A tyrosine sits on a helix of this glyoxalase from Mycobacteriales, in a site that also takes in a histidine, charged loop residues and hydrophobic strand residues. A 94-residue minibinder was modelled with its first two helices against that site, and its variants were ranked in turn against the best design so far, called the reference. All structures and outcomes here came from computation, not from experiment.

Target sequence: MSSVFFADIPETEPIWKNAVGDSALEIRHVGTYVELRFPDAITIDRRSTGARHAVWYSCLGALDHARVVQFDKDALRIVADSGS

Starting binder: SMVFALAMKLMGVVAKALEEKGVGEAAQDDLISLQQKAIDVAQLGRSNPKKAKRILKEIGEEIKEVVKKYGLSKKDEKEFMKIVKQVGKAIDAN

## Round 1: G12Q

G12, in the binder's first helix, only grazed the target's A54 and S58. Next to the reference, the G12Q variant was predicted to bind about equally well. The glutamine rested on target S58 and hydrogen-bonded to the L60 backbone, but binder M11 lost touch with the target tyrosine, Y57. Gains and losses may have cancelled.

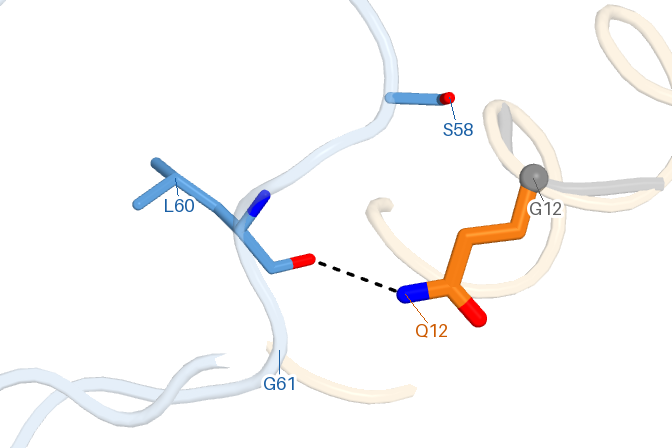
G12Q near target S58, L60 and G61, with the old binder overlaid on the new pose, the old residue gray, the new orange and the target's residues blue. Each close-up shows one of several predicted models, with close polar atoms joined by dashes; the text goes by what most predictions agree on, which may be fewer bonds.

## Round 2: K16Q

One turn along, binder K16 made little contact beyond brushing target A54. In the model, K16Q appeared to leave the binder far better at binding, and it was carried forward. Q16 hydrogen-bonded to target R52, and both it and binder A15 packed against A54. A neutral amide probably suited the arginine better than another positive charge did.

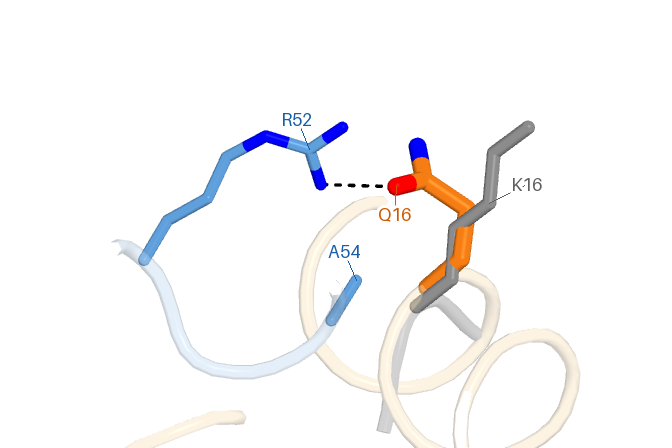
K16Q beside target R52 and A54.

## Round 3: M11K

M11, also in helix 1, lay against target Y57. For M11K, the model expected binding to fall sharply. The variant could not be placed reliably, so its contacts were unknown, but burying a charge in place of a hydrophobic side chain was a plausible cost.

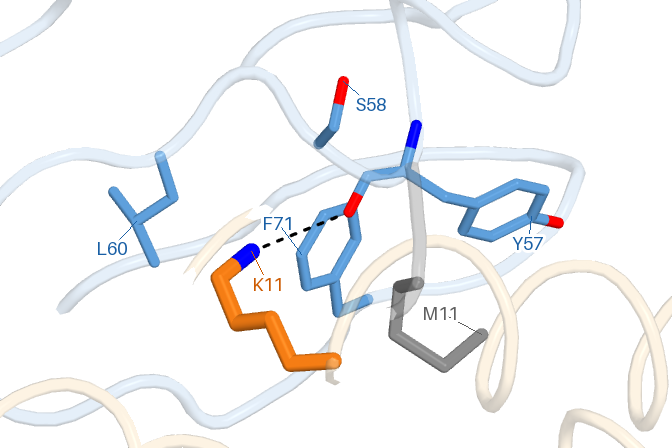
M11K with target Y57, S58, L60 and F71.

## Round 4: I32W

In the binder's second helix, I32 touched target D72 and K73. I32W was predicted to destabilize the complex. The tryptophan lay against target Q70 and F71 instead, and binder A15 and E19 lost contacts with target A54. The large ring may have nudged the binder out of position.

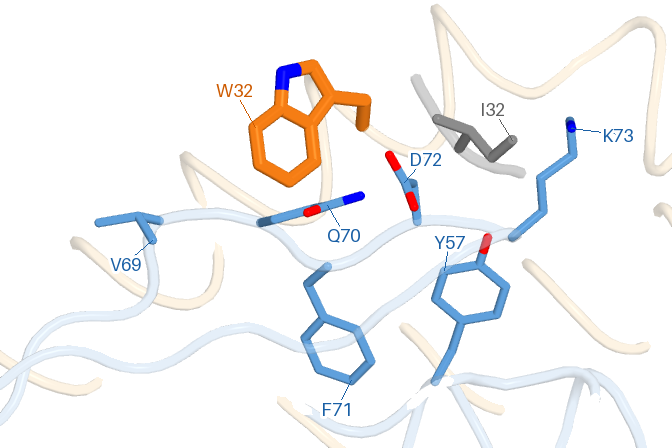
I32W with target Y57 and V69 through K73.

## Round 5: G24A

G24, in helix 2, scarcely reached target H53. Compared with the reference, the G24A variant bound better in the model, and it took over. The added methyl group met H53, binder E19 gained packing with target R52 and A54, and binder E25 hydrogen-bonded to H53. Alanine likely filled a small gap and may also have steadied the helix.

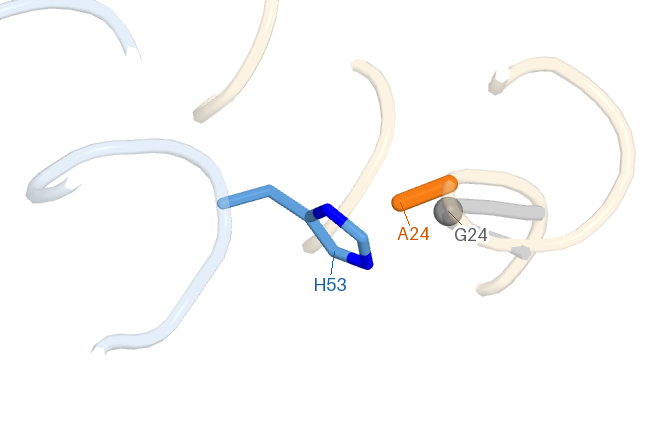
G24A next to target H53.

## Round 6: E19Q

E19, in helix 1, touched target R52, H53 and A54, with a salt bridge to the arginine and hydrogen bonds to the backbone of the other two. E19Q appeared to leave the modelled binder far worse at binding. Q19 kept only the R52 packing and the A54 hydrogen bond, while binder A15, Q16 and E25 each lost a contact. That wider disturbance may have mattered more than the missing charge itself.

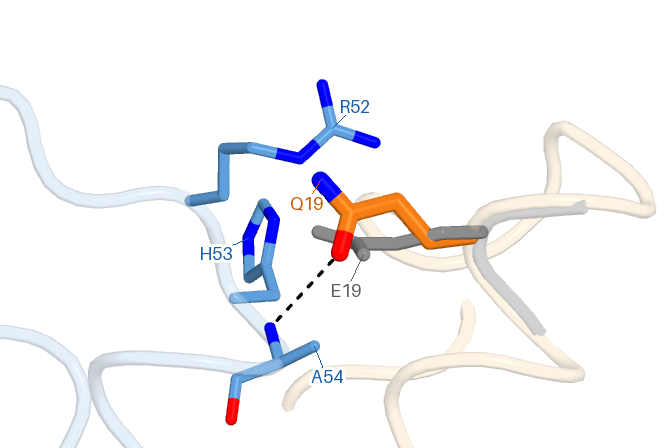
E19Q beside target R52, H53 and A54.

## Round 7: I32D

Binder I32 still rested against target D72 and K73. For I32D, the model expected binding to rise steeply, and the substitution was kept. The aspartate held both contacts, added hydrogen bonds to target Y57 and the K73 backbone, and formed a salt bridge with K73. This polar spot seemed to prefer a short acid to either isoleucine or tryptophan.

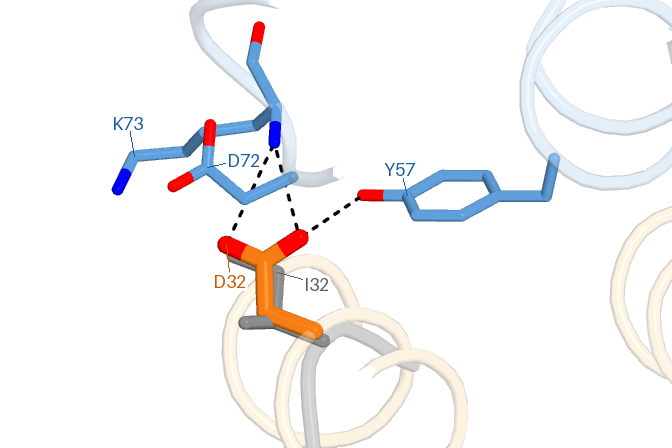
I32D among target Y57, D72 and K73.

## Round 8: I39V

Further along helix 2, I39 covered the target's strand residues V68 and F71. I39V left the predicted stability of the complex about unchanged, so I39 stayed. Valine reached both partners, suggesting that the extra carbon contributed little.

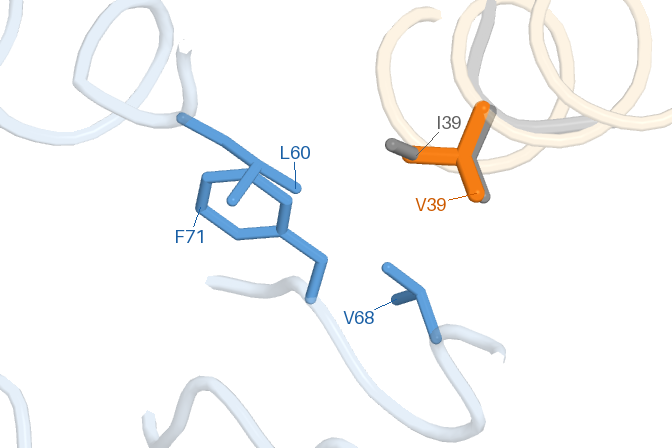
I39V with target L60, V68 and F71.

## Round 9: E19S

Binder E19 still had its salt bridge to target R52 and its bonds to the H53 and A54 backbone. Set against the reference, the E19S variant was computed to bind about as well. Serine made only glancing contact with H53, so the glutamate's bonds were apparently dispensable, at least with D32 present. The contacts did not explain why serine was tolerated when glutamine had not been.

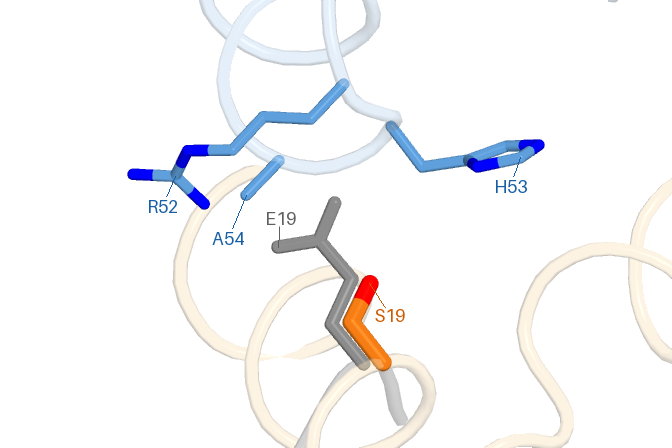
E19S near target R52, H53 and A54.

## Round 10: A15I

A15, in helix 1, nestled against target H53 and A54. In the model, A15I made for a much poorer binder. Isoleucine reached those residues and Y57 too, but binder M11, Q16 and E19 lost packing with target Y57, A54 and R52, respectively. The branched side chain probably crowded a close-fitting spot.

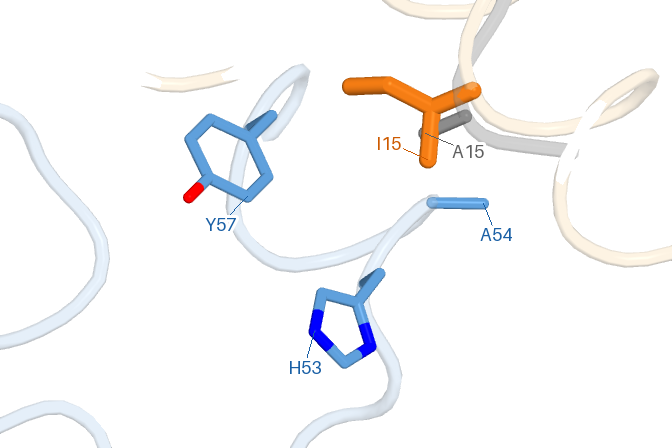
A15I facing target H53, A54 and Y57.

## Round 11: E25H

E25, in helix 2, now only skimmed target H53. For E25H, the model expected binding to hold, and the reference stood. Histidine made equally little contact, as might be expected at the rim of an interface.

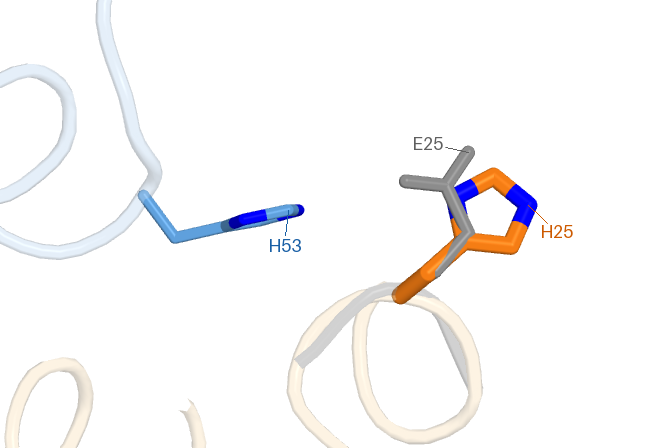
E25H near target H53.

## Round 12: F4L

Near the start of helix 1, F4 leaned on target L60 and L63. F4L was predicted to stabilize the complex and became part of the reference. Leucine kept L60 and traded L63 for A62. The smaller side chain may have fitted this hydrophobic patch more comfortably, though the contacts alone did not settle it.

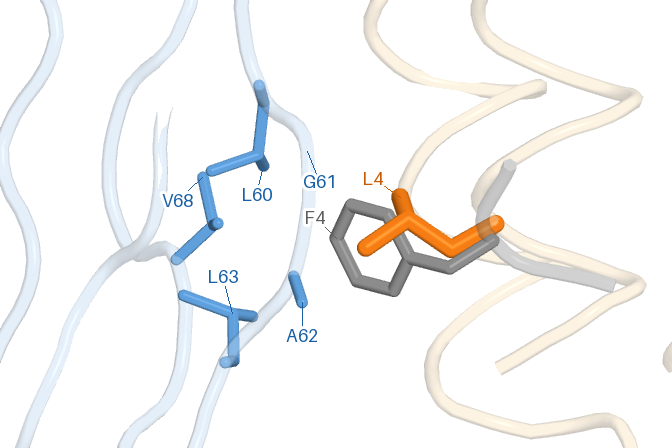
F4L with target L60, G61, A62, L63 and V68.

## Round 13: Q35A

Q35, in helix 2, packed against target Y57 and F71 and hydrogen-bonded to the Y57 backbone. Beside the reference, the Q35A variant had similar predicted binding and was not adopted. Alanine gave up the hydrogen bond but touched both aromatic residues, and binder M8 reached F71, while L4 and Q16 each lost a contact. The bond seemed to add little.

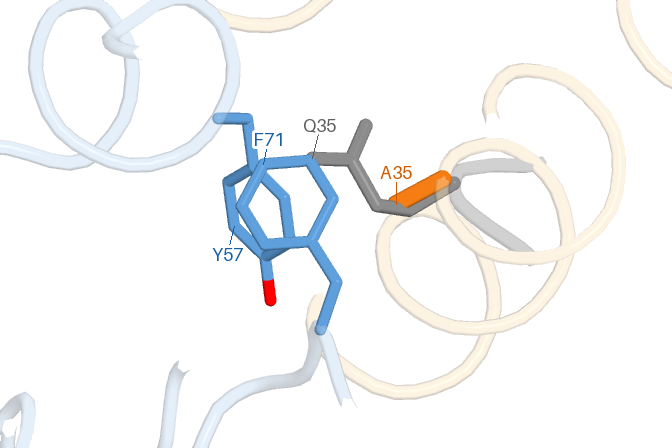
Q35A beside target Y57 and F71.

## Round 14: Q35M

Q35M replaced the same glutamine, next to target Y57 and F71, with a long nonpolar side chain. The modelled binder appeared no better or worse for it. Methionine touched both residues, and binder D29 gained a salt bridge to target K73 as binder A15 lost target H53. Extra hydrophobic surface evidently brought no net benefit.

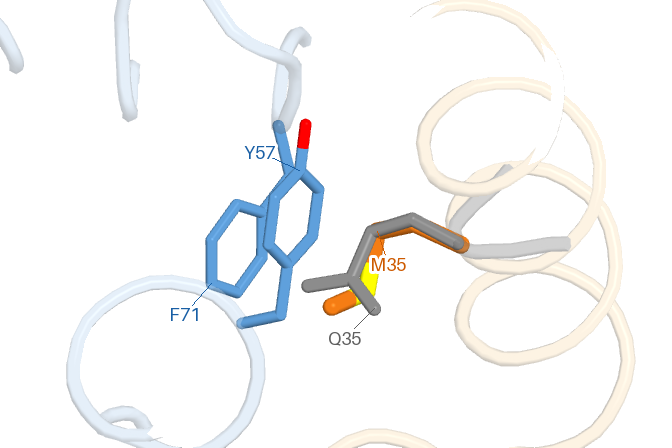
Q35M with target Y57 and F71.

## Round 15: Q43E

Q43, in helix 2, touched target V68 and hydrogen-bonded to its backbone. With Q43E, binding was expected to stay level. The glutamate lay against target R67 instead, and binder D29 paired with target K73, perhaps making up for the lost bond.

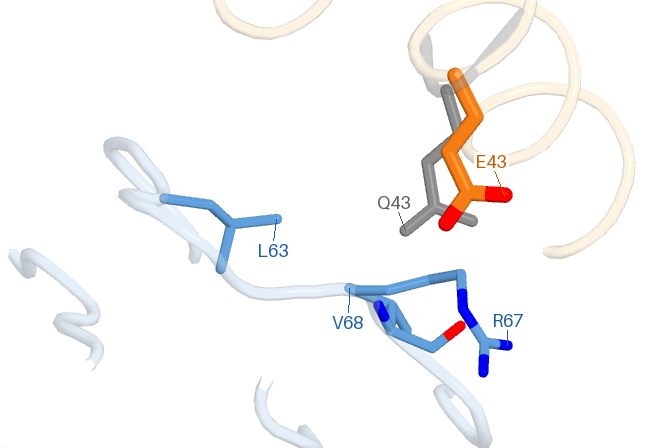
Q43E near target L63, R67 and V68.

## Round 16: D30E

D30, in helix 2, had no consistent partner on the target. D30E left the computed stability of the complex essentially unchanged. Glutamate found no partner either and carried the same charge, which probably explains the result.

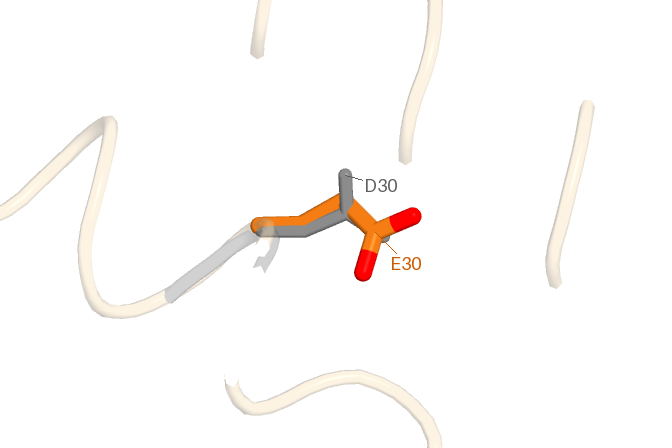
D30E, with no target residue close enough to draw.

## Round 17: Q35I

Q35I put a branched side chain where the binder's glutamine met target Y57 and F71. The variant was predicted to bind on a par with the reference. Isoleucine kept both packing contacts without the hydrogen bond. Binder D29 again paired with target K73, while binder A15, E19 and Q43 each lost a contact. Position 35 seemed to accept several shapes.

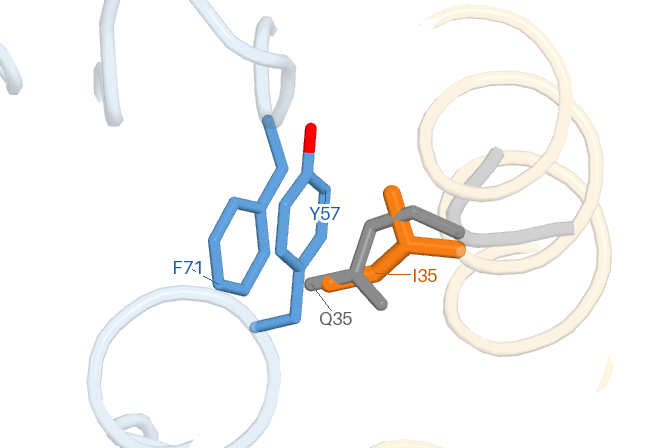
Q35I against target Y57 and F71.

## Round 18: A15E

Binder A15 remained tucked against target H53 and A54. In the model, A15E appeared to weaken binding greatly. Glutamate added contact with target Y57 and a hydrogen bond to the A54 backbone, but binder Q16 lost its packing against A54, and binder E19 lost its packing and salt bridge with target R52. As with isoleucine, size was the likely problem.

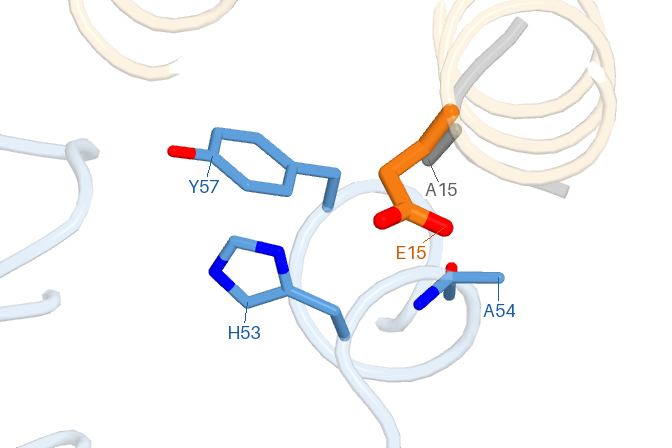
A15E facing target H53, A54 and Y57.

## What the target wants

The best design overall was K16Q/G24A/I32D/F4L. It was predicted to bind far better than the start, and its interface was modelled with confidence.

Final binder: SMVLALAMKLMGVVAQALEEKGVAEAAQDDLDSLQQKAIDVAQLGRSNPKKAKRILKEIGEEIKEVVKKYGLSKKDEKEFMKIVKQVGKAIDAN

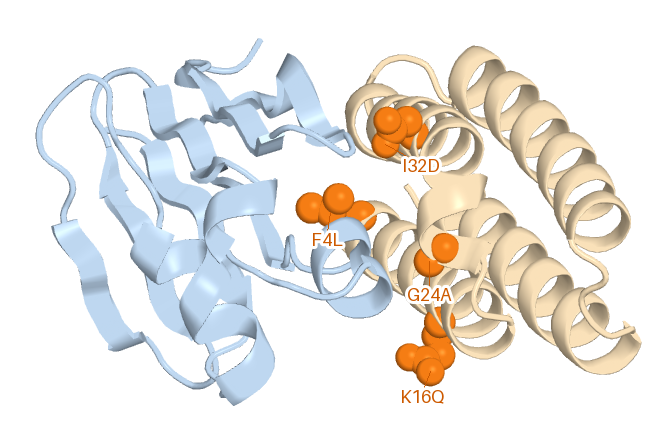
The final complex, with the target pale blue, the binder pale orange and side chains that differ from the start as orange spheres.

Around target Y57, the predictions favored a mix of nonpolar packing and polar bonds. Binder M11 and L31 lay against the tyrosine, while a short acid at position 32 hydrogen-bonded to it and to the target's K73 backbone. Near target R52, H53 and A54, they favored alanine at binder positions 15 and 24 and a neutral amide at 16. On the hydrophobic side of the site, leucine was preferred to phenylalanine at binder position 4, against target L60 and A62, and either isoleucine or valine served at 39, against target V68 and F71.

Binder positions 12, 25, 30, 35 and 43 tolerated the substitutions tried without predicted gain, and position 19 accepted glutamate or serine. The predictions argued against lysine at 11 or 16, glutamine at 19, tryptophan at 32, and larger side chains at 15, where extra contacts came at the expense of the neighbors' own.